# Fitting a nanobody to a FeoA domain protein

A surface that mixes hydrocarbon with amides and exposed backbone poses a double problem: a binder must cover the greasy parts without stranding polar groups that would otherwise bond to water. Here a nanobody faced such a surface on the FeoA domain protein of Candidatus Prometheoarchaeum syntrophicum. All structures and binding effects were computed, not measured.

Target sequence: MKLVESKNNLRNLSEIPINNIPLDTIVTVSHIRAGLKATQRLSGMGITPGVQIKVISQAPFRGPIQIIVRGTRLAIGAGLAMKIFVYNNFH

Starting nanobody: QVQLQESGGGLVQAGGSLRLSCAASGSTVSTNVMTWYRQAPGKQREWVATMNIFGEISYASSVEGRFTLSRDNAKNTVYLQMNSLKPEDTAVYYCNLLRSKSSYWGQGTQVTVSS

This is the structural model for those sequences.
Amino acid sequence: MKLVESKNNLRNLSEIPINNIPLDTIVTVSHIRAGLKATQRLSGMGITPGVQIKVISQAPFRGPIQIIVRGTRLAIGAGLAMKIFVYNNFH
Amino acid sequence: QVQLQESGGGLVQAGGSLRLSCAASGSTVSTNVMTWYRQAPGKQREWVATMNIFGEISYASSVEGRFTLSRDNAKNTVYLQMNSLKPEDTAVYYCNLLRSKSSYWGQGTQVTVSS
């Protein structure tokens, strides 16, 4: 049971859009906050709750991010990236 | 070491306004991701708003149009201007600084919105 100890530590469940995560960080997807079409597109890329994603690069000025998910390198635009919530539980 | 101090909370009637401040020391607000979270009793902490390292701002849908995140680099401080407050906004508000793989939290400031 991998999540039992964290149930009483609400700080470890803080969520943030993935395009705010520092480079070379591995994060876990919490949920997708998007409409049906965008959610289906992300699911087709393997981006679903519980999946680990490594953030590789982020272009400034609302540029795309590059990530690795399930071994595949993808480029995600800022608009779509803002819909991917990940856990902010570093420490 | 990095320290964050929130201030500006208080008791306010519904429809009112408050401005929260988060003053940082030991790190700069302009080069780090700055986020406000809030937590009501018995609930999970809720993401409210973020300013990323490029100065781009995003808001939770529950507060968009009512809350405004801003920054004063000279004072090393971020602000959350909260307008049109509702009882549902009652919570302890926390400032968070995300630097590299390190996350820092303030002690929080209580906001109470009465009907």
């Amino acid at each position: 049971m991998k999540l039992v100890e964290s149930k009483n530590n609400l700080r470890n469940l803080s969520e943030i859009p993935i395009n705010n995560i520092p480079l070379d960080t591995i994060v876990t997807v919490s949920h997708i906050r998007a409409g049906l079409k965008a959610t289906q597109r992300l699911s087709g890329m393997g981006i679903t709750p519980g999946v680990q994603i490594k953030v590789i690069s982020q272009a400034p000025f609302r540029g795309p991010i590059q990530i690795i998910v399930r071994g595949t390198r993808l480029a995600i635009g800022a608009g779509l990236a803002m819909k991917i919530f990940v856990y902010n539980n570093f420490h | 070491q990095v320290q964050l101090q929130e201030s500006g909370g208080g008791l306010v009637q519904a429809g009112g306004s408050l401005r929260l401040s988060c003053a940082a020391s030991g790190s700069t607000v302009s080069t780090n991701v700055m986020t406000w979270y809030r937590q009501a009793p018995g609930k999970q902490r809720e993401w409210v708003a973020t300013m990323n390292i490029f100065g781009e701002i995003s808001y939770a849908s529950s507060v968009e149009g009512r809350f405004t995140l801003s920054r004063d680099n000279a004072k090393n401080t971020v602000y959350l201007q909260m307008n049109s407050l509702k009882p549902e906004d009652t919570a302890v508000y926390y400032c968070n600084l995300l630097r590299s793989k390190s996350s820092y939290w303030g002690q929080g400031t209580q906001v109470t919105v009465s009907s």

Numbering runs sequentially along each chain, without an antibody scheme. Each mutant was built from and compared with the best design so far, the incumbent.

## CDR2 and CDR3

In the mutant with leucine in place of Asn52, in CDR2, the predicted interaction was weakened. Neither it nor the starting design could be placed reliably on the target, so no contact explained the loss.

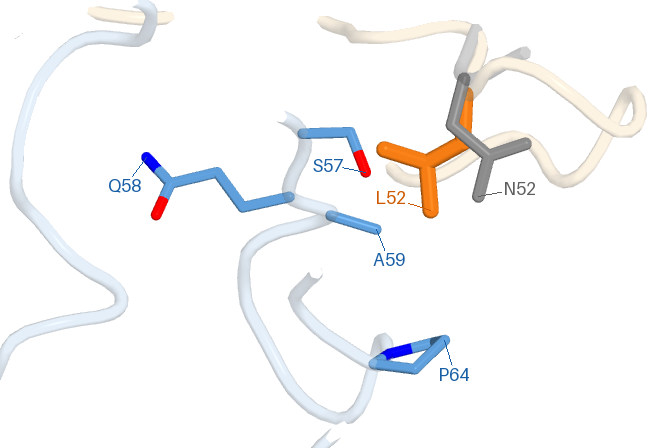
Leucine in place of Asn52 near target Gln58 and Pro64, with the old binder laid onto the new pose (old side chain gray, new orange, target residues blue). These views use one predicted model apiece and draw its polar contacts as dashes; the text goes by what most predictions agree on, which may be fewer bonds.

When valine was introduced in place of Thr50, also in CDR2, modelled binding declined. A hydroxyl became a methyl, but both poses were too uncertain to interpret.

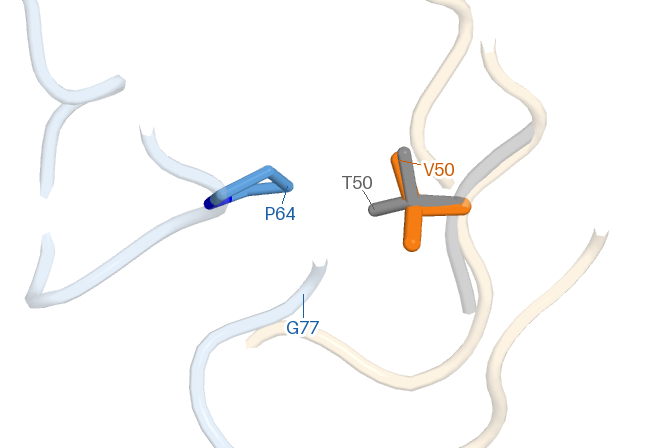
Valine in place of Thr50 near target Pro64 and Gly77, with the old binder laid onto the new pose.

With isoleucine in place of Leu98, in CDR3, the modelled complex seemed more tightly bound. A credible pose emerged, with Ile98 against the target's Pro22, Asn88 and Phe90. Branching closer to the backbone may have suited this largely nonpolar patch. This mutant became the incumbent.

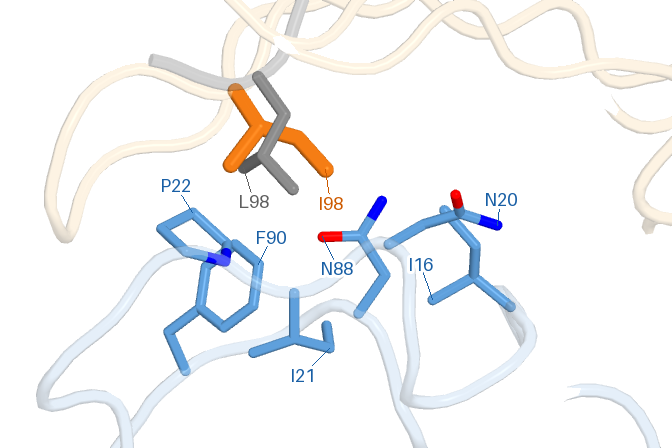
Isoleucine in place of Leu98 beside target Pro22, Asn88 and Phe90.

## CDR2 and the target's Phe61 loop

Methionine in place of Glu56, in CDR2, brought a predicted loss in complex formation. Glutamate had hydrogen-bonded to the backbone of the target's Phe61 and Arg62 and rested against Phe61. Methionine, lacking the carboxylate, only grazed them.

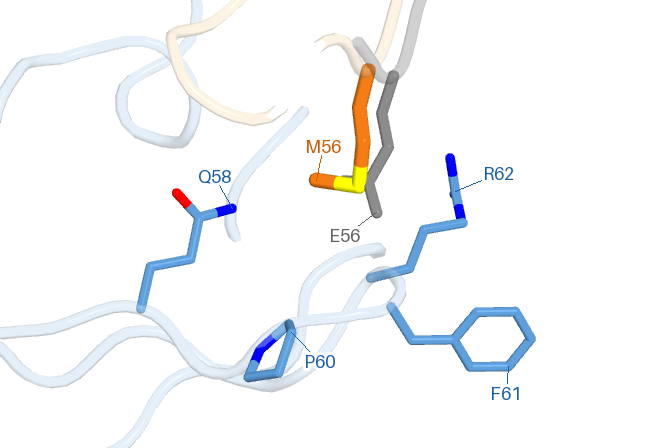
Methionine in place of Glu56 beside target Phe61 and Arg62.

For isoleucine in place of Glu56, the prediction was reduced binding. The same bonds vanished, as did the binder's Phe54 packing against target Gln58 and Pro60 and its Ile57 backbone bond to target Arg62. Both mutants suggested that this loop needed a hydrogen-bond acceptor.

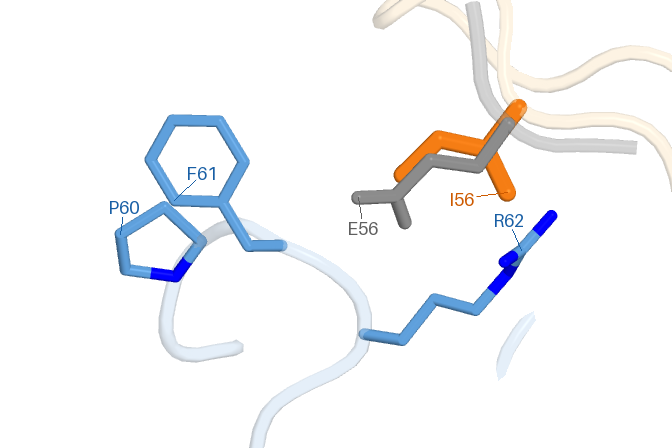
Isoleucine in place of Glu56 beside target Pro60, Phe61 and Arg62.

## Around the target's Asn88 and Asn20

In the mutant with glycine in place of Asn96, in CDR3, the predicted interaction was greatly weakened. Asparagine had hydrogen-bonded to the target's Asn88. Glycine had no side chain to do so, and no reliable pose remained.

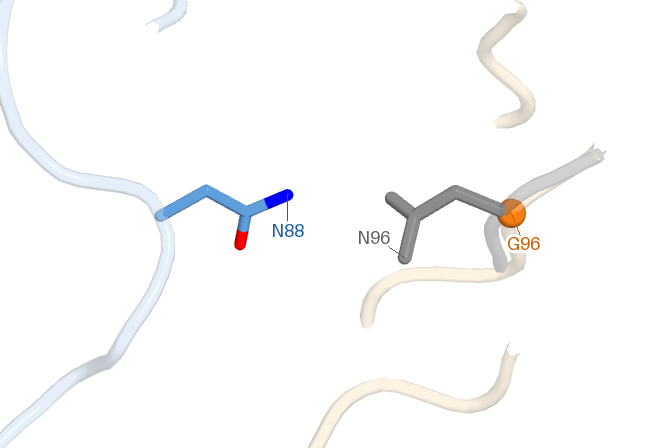
Glycine in place of Asn96, laid onto the earlier pose beside target Asn88.

When methionine was introduced in place of Ser58, in CDR2, computed binding declined sharply. Serine had only brushed the target's Asn20, yet the pose became uncertain, perhaps because the longer chain lacked room.

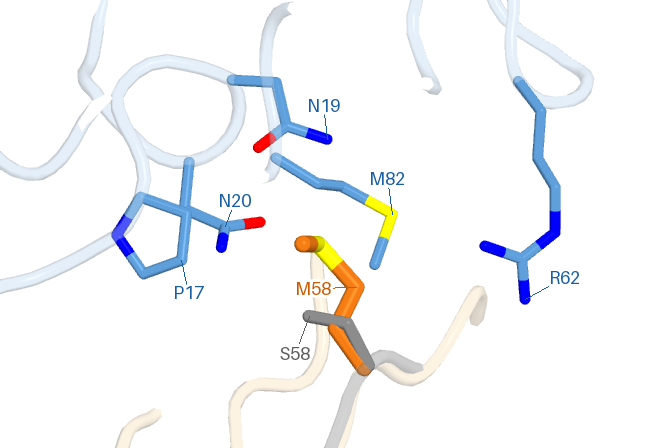
Methionine in place of Ser58, laid onto the earlier pose near target Asn20, Arg62 and Met82.

With leucine in place of Asn52, now alongside Ile98, the modelled complex seemed far more loosely bound. Asparagine's faint contacts with the target's Asn20 and Gln58 did not explain why the mutant lost its defined pose.

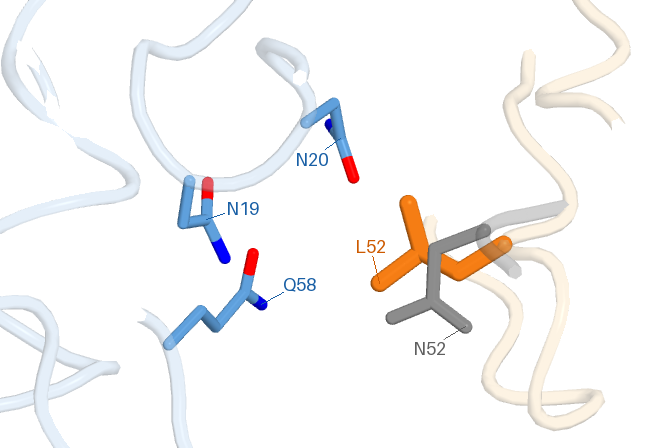
Leucine in place of Asn52, laid onto the earlier pose near target Asn19, Asn20 and Gln58.

## The CDR1 and CDR2 face

Tyrosine in place of Val33, in CDR1, brought a predicted gain in complex formation. Valine had scarcely reached the target's Asn20, whereas tyrosine lay across Asn20, Ile21 and Pro22 and hydrogen-bonded to the Ile21 backbone. A ring with a polar tip apparently suited this mixed surface. The binder's Gln44 also gained a bond to the backbone of target Leu13, and the edit was kept.

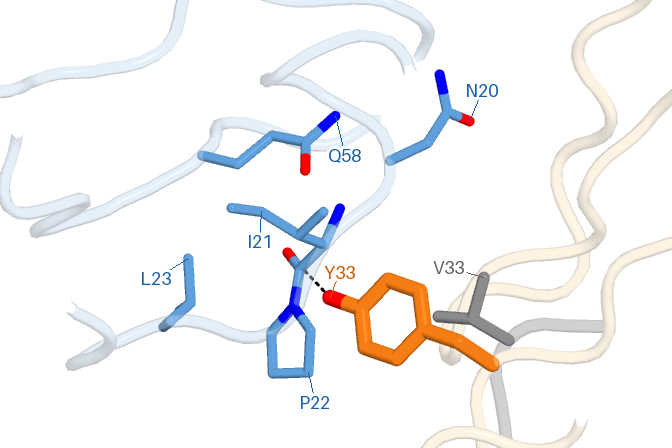
Tyrosine in place of Val33 beside target Asn20, Ile21 and Pro22.

For tryptophan in place of Phe54, in CDR2, the prediction was enhanced binding. Packing shifted from the target's Pro60 to its Gln58, whose amide may have suited the broader, more polar ring. Although the binder's Gln44 lost its new bond, this mutant became the incumbent.

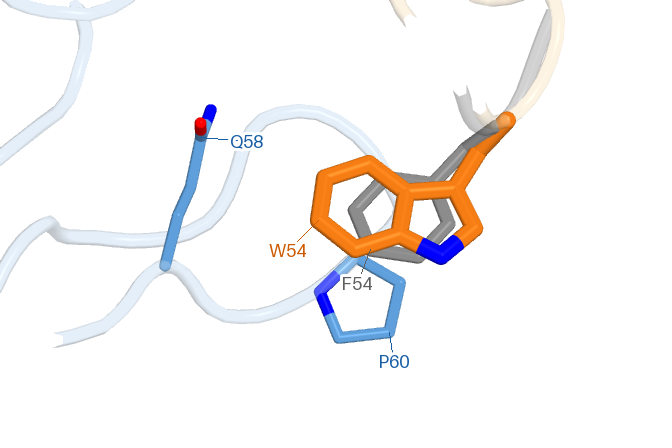
Tryptophan in place of Phe54 beside target Gln58 and Pro60.

In the mutant with phenylalanine in place of Tyr33, the predicted interaction was weakened. The ring still covered target Asn20, Ile21 and Pro22, and the binder's Glu56 gained contact with target Pro60, but the bond to the Ile21 backbone was gone. This pointed to a contribution from the hydroxyl itself.

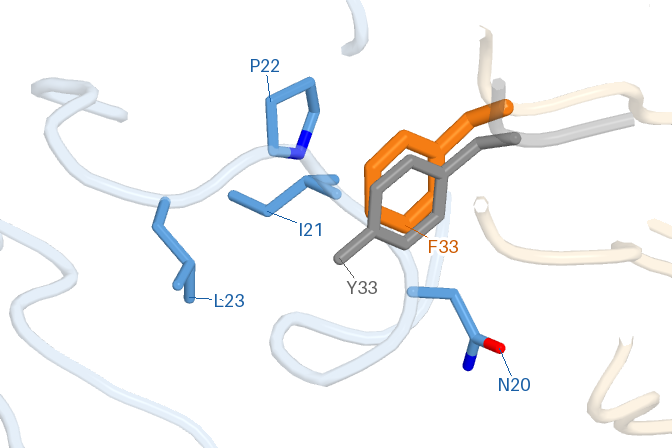
Phenylalanine in place of Tyr33 beside target Asn20, Ile21 and Pro22.

When histidine was introduced in place of Tyr59, in CDR2, modelled binding held about steady. Either ring merely skimmed the target's Met82, so little was apparently at stake. The incumbent stayed.

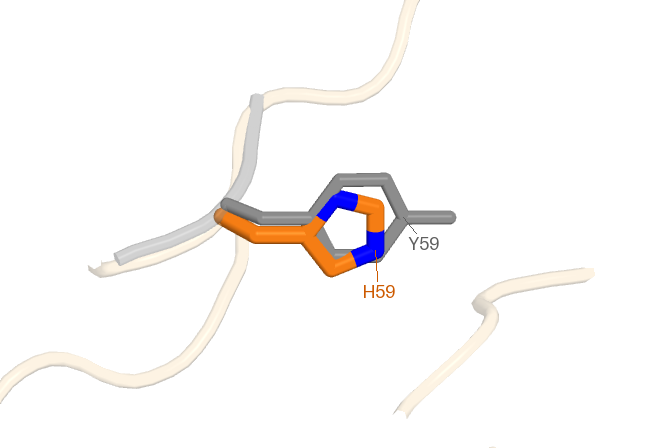
Histidine in place of Tyr59, with no target residue close enough to draw.

With leucine in place of Tyr33, the modelled complex seemed much more loosely bound. The ring and hydroxyl that had engaged the target around Ile21 were gone, and the pose became unreliable. Since valine had allowed a defined pose earlier, leucine's shape may also have fitted poorly.

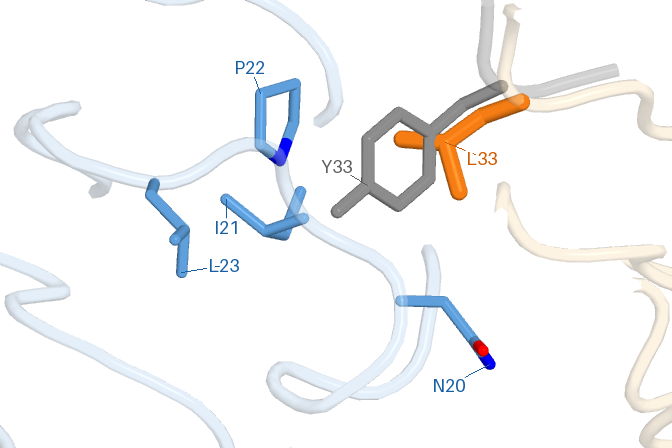
Leucine in place of Tyr33 near target Asn20, Ile21 and Pro22.

## Facing the target's Asn20, Asn88 and Ile16

Aspartate in place of Thr50 brought a large predicted loss in complex formation. Threonine had sat against the target's Asn20, while aspartate left no trustworthy pose. Burying a charge may have been costly. Together with the valine result, this suggested a preference for a neutral, polar side chain.

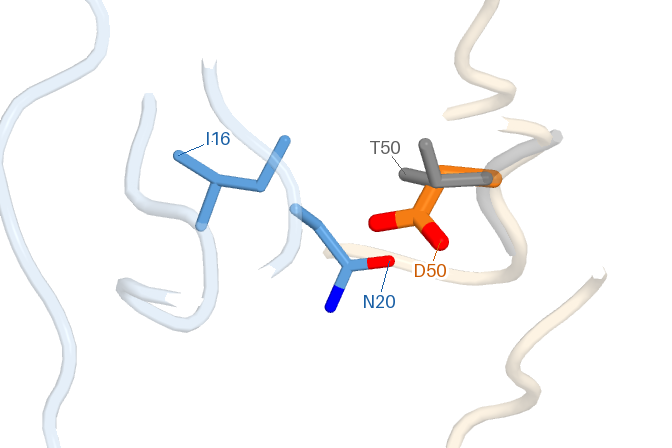
Aspartate in place of Thr50, laid onto the earlier pose near target Ile16 and Asn20.

For glutamine in place of Asn96, the prediction was reduced binding. The amide still bonded to target Asn88, but the binder lost Tyr33's bond to target Ile21, Lys101's packing against target His91 and Ser103's bond to Asn88. The extra methylene may have nudged the partners out of register.

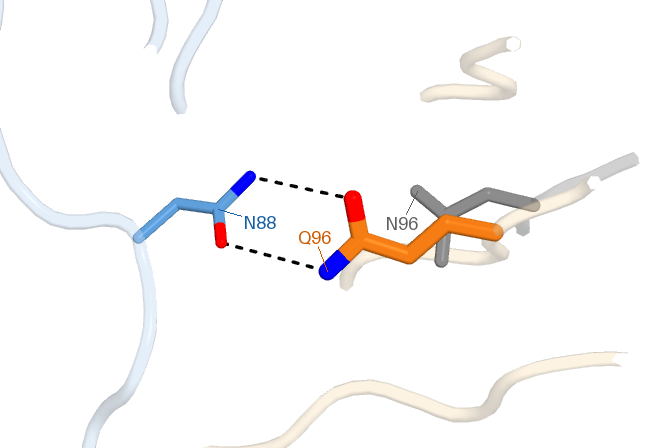
Glutamine in place of Asn96 beside target Asn88.

In the mutant with valine in place of Thr35, in CDR1, and phenylalanine in place of Tyr59, the predicted interaction was strengthened. Valine nestled against the target's Ile16, which threonine had hardly reached, while position 59 still only skimmed target Met82. Target Asn20 gained a hydrogen bond from the binder's Thr50 and lost one from Ser58. A better nonpolar match to Ile16 was a plausible cause, but neither edit was tested alone. Both were kept.

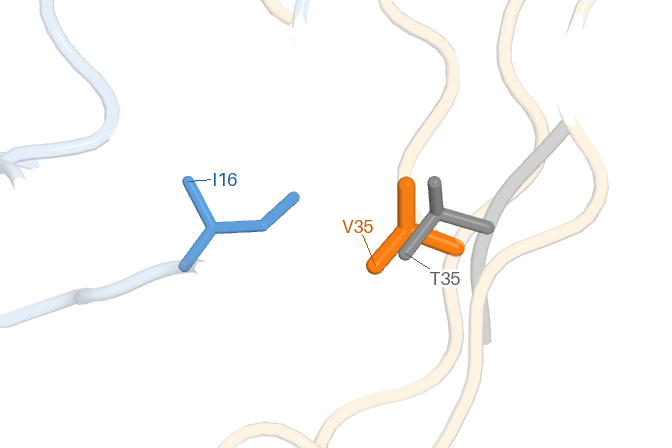
Valine in place of Thr35 beside target Ile16.

## The whole interface

The best design combined Tyr33, Val35, Trp54, Phe59 and Ile98. It had a confidently modelled interface and was predicted to bind far better than the starting nanobody.

Final sequence: QVQLQESGGGLVQAGGSLRLSCAASGSTVSTNYMVWYRQAPGKQREWVATMNIWGEISFASSVEGRFTLSRDNAKNTVYLQMNSLKPEDTAVYYCNLIRSKSSYWGQGTQVTVSS

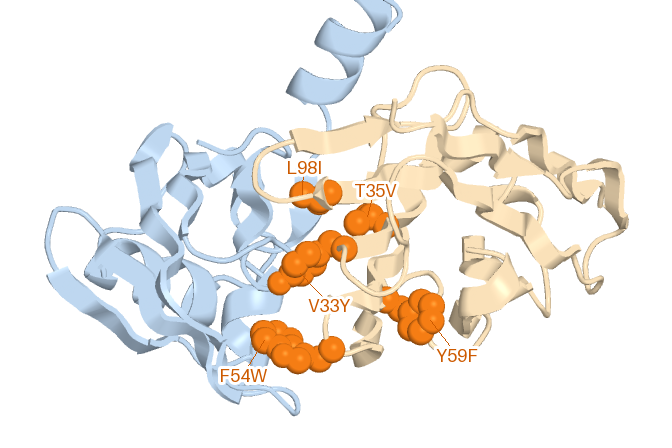
The final complex, with the target pale blue, the binder pale orange and side chains that differ from the start as orange spheres.

The predictions favored a hydroxyl-bearing ring at binder position 33, covering the target from Asn20 to Pro22, and isoleucine at 98 against target Pro22 and Phe90. Valine at 35 met target Ile16, though it was favored only as a pair with Phe59. Tryptophan was preferred at 54, although it was not among the final design's main contacts. The unedited framework contributed too: Tyr37 met target Ser14, Glu15 and Asn88, Trp47 covered target Ile16, Pro17, Met82 and Phe85, and Trp105 lay against Ser14. In CDR3, Lys101 rested on target Phe90 and His91.

For the target's polar groups, the predictions favored glutamate at binder position 56 for the Phe61 backbone, threonine at 50 for Asn20, and a short amide at 96, joined by Ser103, for Asn88. They disfavored hydrophobic replacements at 50, 52, 56 and 58, a negative charge at 50, removing or lengthening the side chain at 96, and giving up the hydroxyl or ring at 33.